# Side-chain changes in a nanobody modelled against a C-type lectin

## The starting design

The starting design was a 120-residue nanobody (VHH) modelled against a protein from Cypriniformes fish, C-type lectin domain family 17, member A-like. Structures and binding outcomes alike were computed, not measured.

Target sequence: MDGWRCYQSTLYYISSEEKNWSESKQDCSKRGANLTIINSNEEQDFFKTHDNVWIGLNNMEGTWKWVDGSPLTLSFWASGEPDGAKECVVTSEWKTLPCSSTFKWTCERKPSIEIKNL

Starting binder sequence: EVQLVESGGGLVQPGGSLRLSCAASGFTISTYVMAWFRQAPGKEREFVAESEPRGEPAYGASVVGRFTMSRDDSKNTVYLQMNSLRAEDTAVYYCAAQKYTPYGPGKTYWGQGTLVTVSS

Residues are numbered sequentially along each chain, not by an antibody scheme. The binder lay against both ends of the target chain. In CDR2, Glu50 and Glu52 formed salt bridges with target Arg109 and hydrogen bonds with target Ser112, while the backbone of Tyr59 paired with the target's N-terminal strand. Binder Val33, Phe37, Ala96, Gln98 and Trp110 surrounded Ile113 in the target's C-terminal tail.

## Variant 1: M34F, E52D, Q98G and T108E

With M34F, E52D, Q98G and T108E, predicted affinity rose above that of the starting design. In CDR2, Asp52 lost the salt bridge to target Arg109 and only grazed Ser112. In CDR3, Gly98 gave up most of the glutamine's packing against target Ile113, while Glu108 extended the threonine's light contact there to Glu114 and Asn117. Phe34 in CDR1 newly brushed Ile113.

These mostly lighter contacts did not explain the gain, and no single change could be credited. All four were carried forward as the running best.

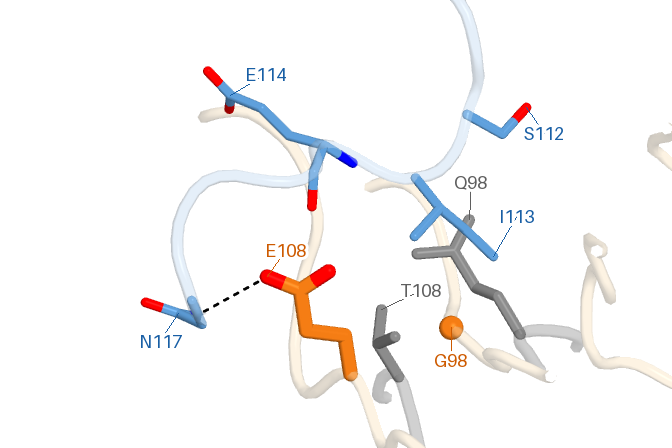
T108E and Q98G, with old side chains in gray, new ones in orange and target Ser112, Ile113, Glu114 and Asn117 in blue. The close-ups each come from a single predicted structure, whose polar contacts are dashed; some don't hold up in repeat predictions, and the text doesn't count them.

## Variant 2: E50A and Y59V

Relative to the running best, E50A and Y59V made the nanobody a far poorer predicted binder. It could not be placed reliably on the target. Alanine lacked the carboxylate with which Glu50 had engaged target Arg109 and Ser112, a plausible cause. Valine might also have disturbed the backbone pairing of position 59 with target Trp4. Both changes were dropped.

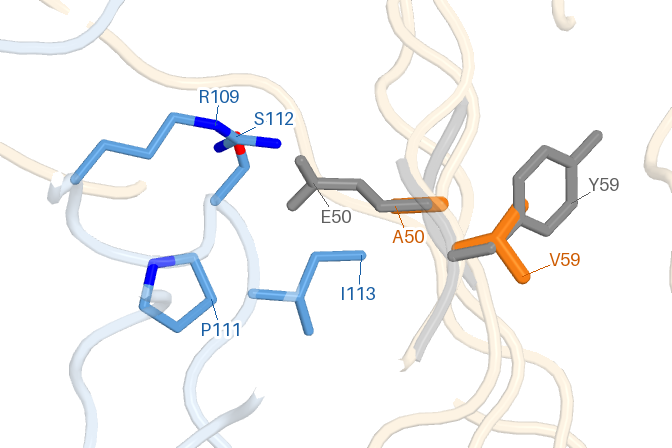
E50A and Y59V laid onto the earlier design's pose, near target Arg109, Pro111, Ser112 and Ile113.

## Variant 3: E50T

Once E50T was introduced, predicted binding became much weaker. No dependable pose emerged, and Glu50 was retained. Threonine can form hydrogen bonds but is short and uncharged, so a hydroxyl apparently could not replace the carboxylate facing target Arg109 and Ser112.

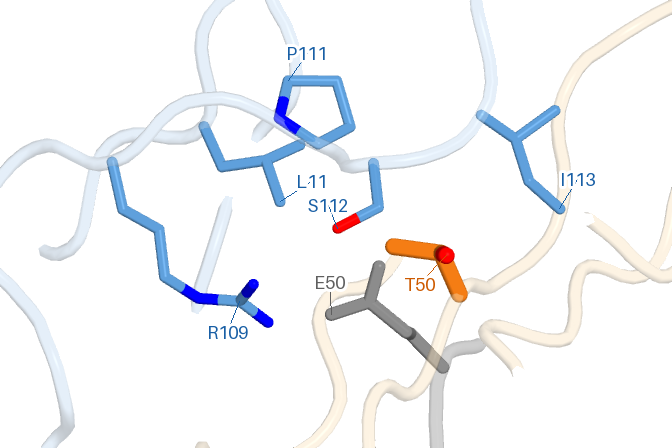
E50T beside target Leu11, Arg109, Ser112 and Ile113.

## Variant 4: E50D

Given E50D, the binder was expected to bind the target better. Asp50 preserved the salt bridge with target Arg109 and the hydrogen bonds to the side chain and backbone of Ser112, and it also packed against that serine. One methylene shorter than glutamate, it probably delivered the same charge with a closer fit. This variant became the running best.

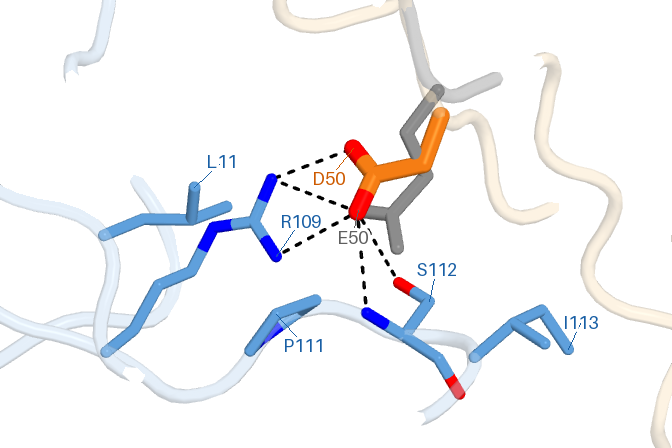
E50D beside target Leu11, Arg109, Ser112 and Ile113.

## Variant 5: E56I

With E56I in CDR2, predicted affinity went up. Glu56 had made no consistent contact, whereas Ile56 lightly touched Lys30 in a target helix. The backbone of binder Ser51 gained a hydrogen bond to target Ser112, although binder Glu108 lost one to the backbone of Glu114. Isoleucine may have suited the aliphatic part of the lysine or helped CDR2 settle against the target. The change was kept.

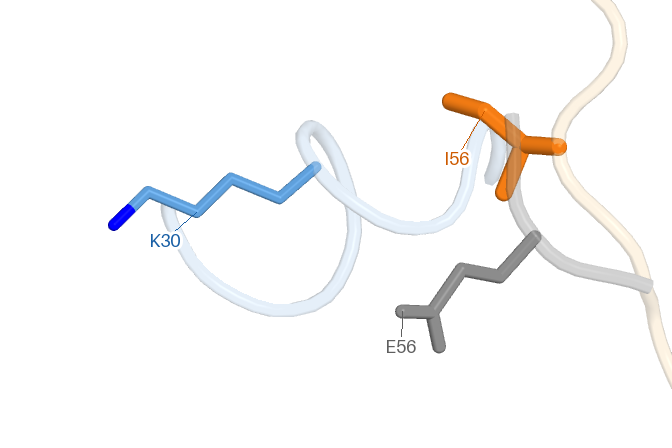
E56I near target Lys30.

## Variant 6: A58I and Y103E

Compared with the running best, A58I and Y103E yielded a far poorer binder in the prediction. In CDR2, Ala58 had rested on target Trp4. The larger Ile58 also reached Arg109, and binder Ser51 lost its hydrogen bond to Ser112. Position 103 in CDR3 had no lasting contact as either residue. Crowding near the arginine was a possible cause, though this pair alone could not establish it. Neither change was kept.

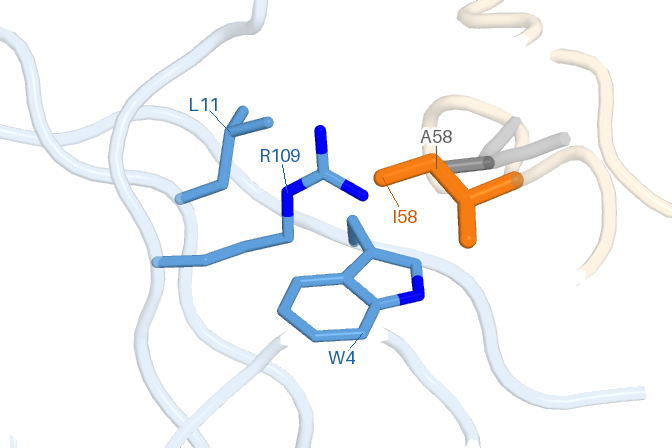
A58I beside target Trp4, Leu11 and Arg109.

## Variant 7: A58I and T101E

After A58I and T101E were introduced, modelled binding was much weaker. Ile58 again met target Trp4 and Arg109, and the binder's Ser51 hydrogen bond disappeared, while position 101 in CDR3 still made no stable contact. Binder Val33 gained packing on target Ile113 and binder Glu108 a salt bridge with Lys116, evidently without compensating. The pair was discarded.

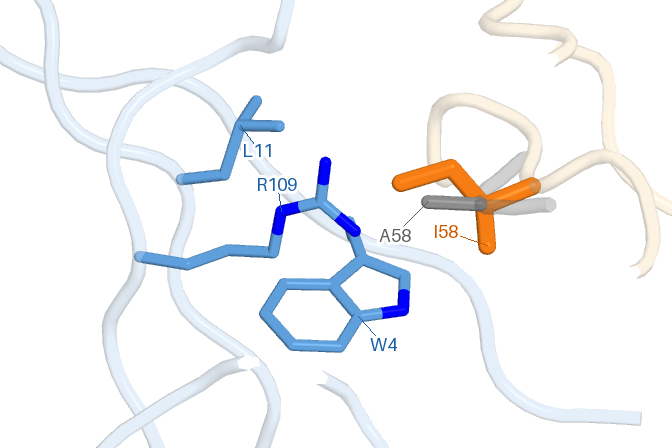
A58I in the variant also carrying T101E, with target Trp4, Leu11 and Arg109.

## Variant 8: A58I

Given A58I alone, the binder was predicted to bind far worse. The added contact with target Arg109 and the loss of the binder's Ser51 hydrogen bond both recurred, so this change was sufficient to account for the two preceding results. A branched side chain beside the arginine probably crowded the polar contacts around binder Asp50. Ala58 stayed.

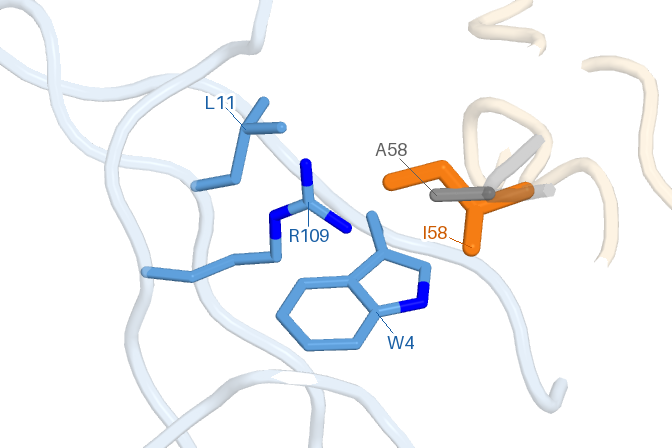
A58I alone, among target Trp4, Leu11 and Arg109.

## Variant 9: E108Y

With E108Y in CDR3, predicted affinity stayed about level. Glu108 had grazed target Ile113 and Glu114, whereas the tyrosine packed against Ile113. In the binder's framework, Phe37 and Arg45 also gained contacts with target Leu118. The extra contacts brought no clear benefit, suggesting a tolerant position, and Glu108 remained.

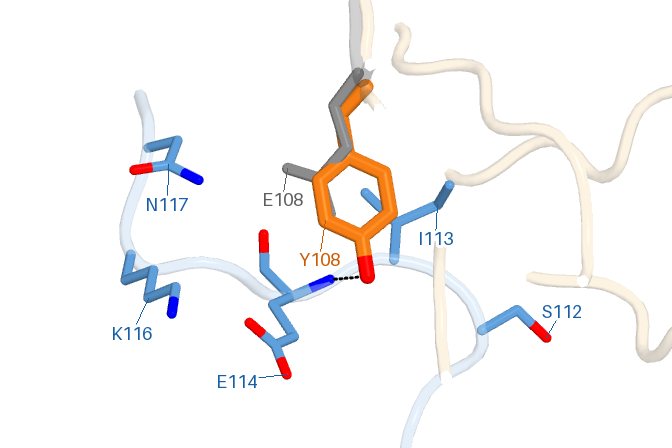
E108Y along the target's tail, including Ile113, Glu114, Lys116 and Asn117.

## Variant 10: D50E

Relative to the running best, D50E made the nanobody a much poorer predicted binder. Glutamate kept the salt bridge and hydrogen bonds with target Arg109 and Ser112 but no longer packed on the serine. Binder Ser51 lost its hydrogen bond and Ala35 its packing on target Ile113, while new contacts formed farther along the tail. The longer acid probably held this region slightly away from the target, and Asp50 was retained.

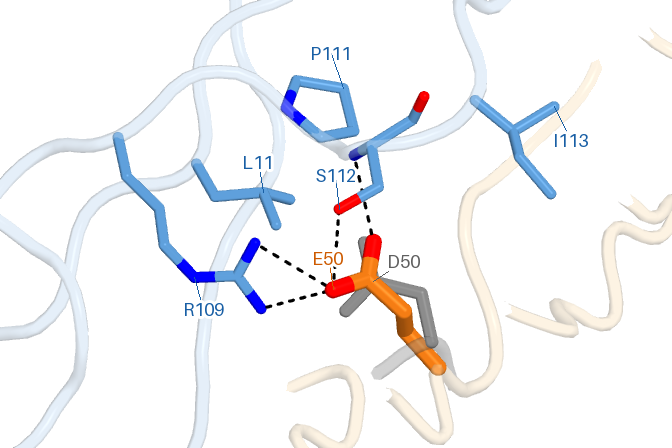
D50E beside target Leu11, Arg109, Ser112 and Ile113.

## Variant 11: D50G

Once D50G was introduced, computed binding became far weaker. The prediction found no convincing pose, and the change was dropped. Glycine offered no side chain to target Arg109 or Ser112. Together with the alanine and threonine results, this suggested that an acid at position 50 anchored the complex.

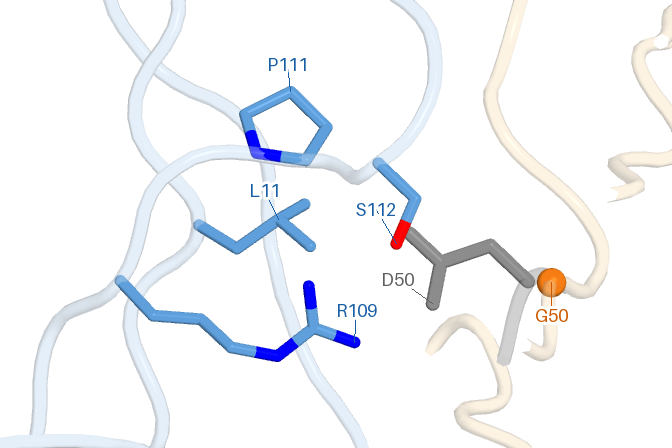
D50G laid onto the earlier design's pose, near target Leu11, Arg109, Pro111 and Ser112.

## Variant 12: A35V and Y59F

Given A35V and Y59F, the binder was expected to bind worse. In CDR1, Val35 extended the alanine's packing from target Ile113 to Ile115, but binder Phe37 lost contact with Ile113 and Ser51 lost its hydrogen bond. Phe59 kept the backbone pairing with target Trp4. Valine may have overfilled the space around Ile113, although its effect could not be separated from the loss of the tyrosine hydroxyl. Neither change was adopted.

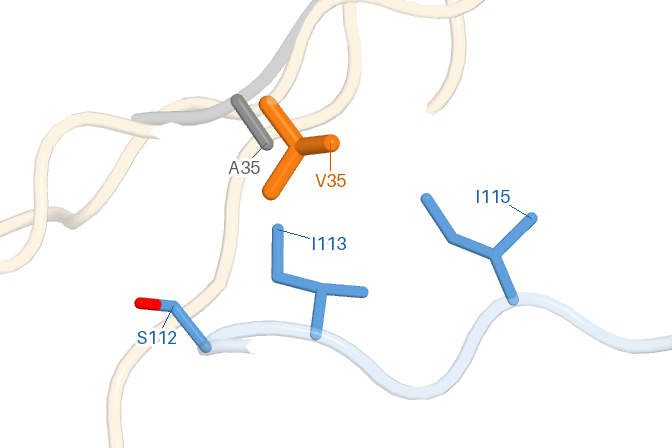
A35V beside target Ser112, Ile113 and Ile115.

## Variant 13: D52T and Y59W

With D52T and Y59W in CDR2, predicted affinity increased. Asp52 had only skimmed target Arg31, Gly32 and Ser112, whereas Thr52 packed against Arg109, perhaps because its methyl group suited the arginine's aliphatic stem. Trp59 made the same backbone hydrogen bond to target Trp4 as the tyrosine. Their separate contributions were unresolved here, and both entered the running best.

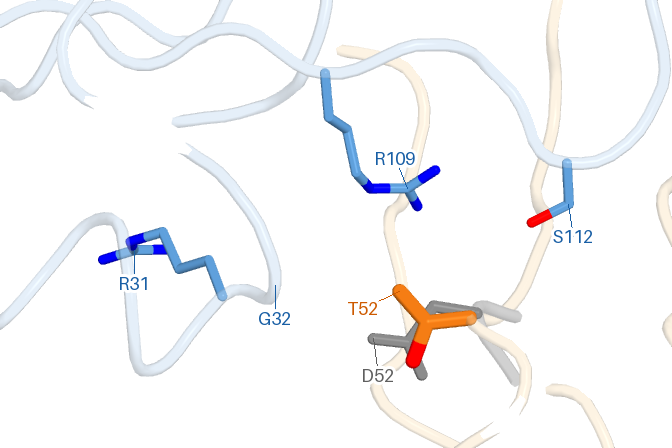
D52T among target Arg31, Gly32, Arg109 and Ser112.

## Variant 14: A58I

Against the new running best, A58I produced a far poorer predicted binder. Ile58 again reached beyond target Trp4 to Arg109, and binder Thr52 lost its packing on that arginine. The binder's Ser51 hydrogen bond and the contact of Phe37 with target Ile113 also went. Space at position 58 still appeared limited, and alanine was kept.

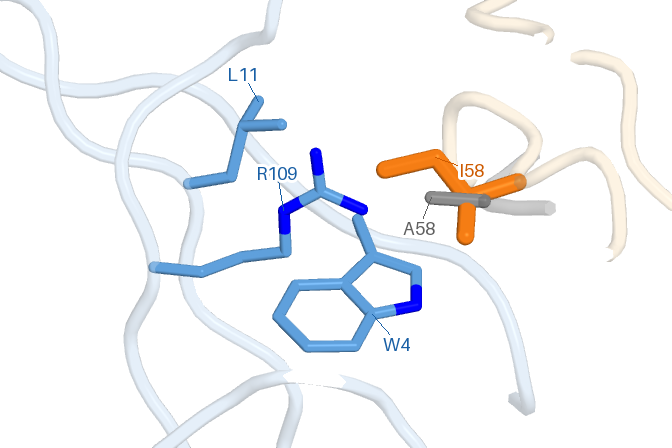
A58I in the binder carrying Thr52 and Trp59, beside target Trp4, Leu11 and Arg109.

## Variant 15: T52D

Once T52D was introduced, the modelled binding became weaker. Packing on target Arg109 gave way to glancing contacts with Gly32, Arg109 and Ser112, and the aspartate formed no salt bridge. New contacts from binder Arg45 and Arg54 did not make up the difference. This reversal showed that Thr52 contributed in its own right, probably through fit, and threonine stayed.

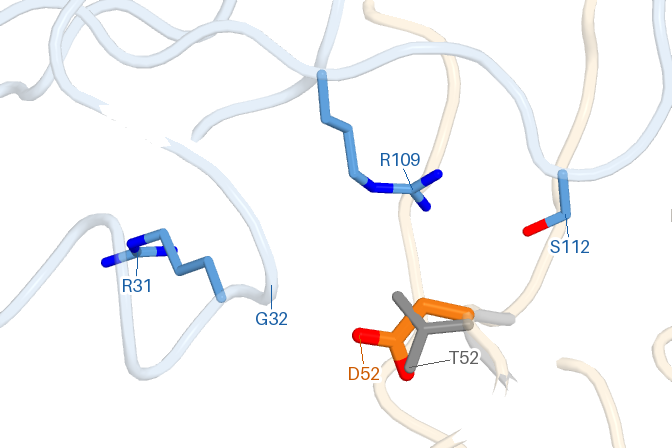
T52D among target Arg31, Gly32, Arg109 and Ser112.

## Variant 16: V33T, D50E, P57A and G98T

Given V33T, D50E, P57A and G98T, the binder was predicted to bind much worse. Thr33 packed on target Ser112 as valine had, Ala57 gained a backbone hydrogen bond with Trp4, and Thr98 packed on Ser112 and Ile113. Glu50 kept the salt bridge but lost the packing on Ser112, and binder Ala35, Ser51 and Thr52 lost contacts. This resembled D50E alone, making it the likeliest cause, though the others were not isolated. All four were dropped.

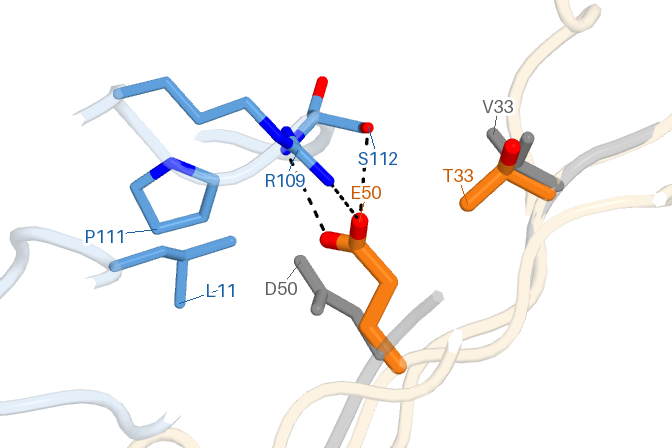
D50E and V33T, with the old binder laid onto the new pose, near target Leu11, Arg109, Pro111 and Ser112.

## Variant 17: W59Y

With W59Y, predicted affinity fell sharply. The backbone bond to target Trp4 persisted, yet binder Ser51, Thr52 and Ile56 lost their contacts with Ser112, Arg109 and Arg31, respectively. The contacts of position 59 itself did not explain this. Tryptophan may have supported the shape of CDR2, and it was retained.

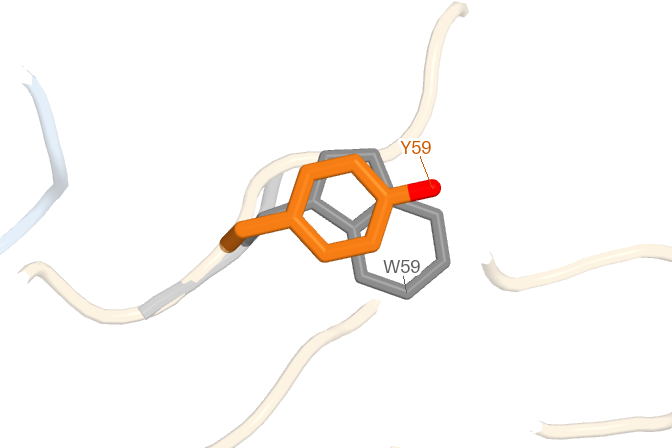
W59Y, with no target residue close enough to be drawn.

## The resulting design

Variant 13 was the best overall, carrying M34F, E50D, E52T, E56I, Y59W, Q98G and T108E. It was predicted to bind far better than the starting design, with moderate confidence in its interface.

Final binder sequence: EVQLVESGGGLVQPGGSLRLSCAASGFTISTYVFAWFRQAPGKEREFVADSTPRGIPAWGASVVGRFTMSRDDSKNTVYLQMNSLRAEDTAVYYCAAGKYTPYGPGKEYWGQGTLVTVSS

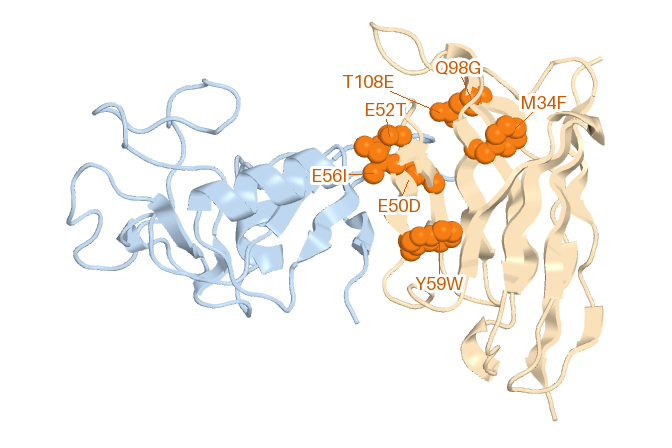
The whole final complex, with the target in pale blue, the binder in pale orange and side chains that differ from the start as orange spheres.

## What this target wants from a binder

The predictions favored a closely fitted CDR2, centered on a short acid, Asp50, facing target Arg109 and Ser112. Around it they preferred threonine to aspartate at 52, isoleucine to glutamate at 56 near the target helix, and tryptophan to tyrosine at 59. Small Ala58 sat against target Trp4, and the backbones of binder Trp59 and Ala61 paired with that residue. The largely nonpolar Ala35, Phe37, Ala96 and Trp110 enclosed target Ile113, while position 108 accepted glutamate or tyrosine.

The predictions argued against removing or lengthening the acid at 50, against isoleucine at 58 and, less certainly, against valine at 35. Added contacts were a poor guide by themselves: once the backbone of binder Ser51 had gained its hydrogen bond to target Ser112, every variant that lost it had weaker predicted binding, whatever it gained elsewhere.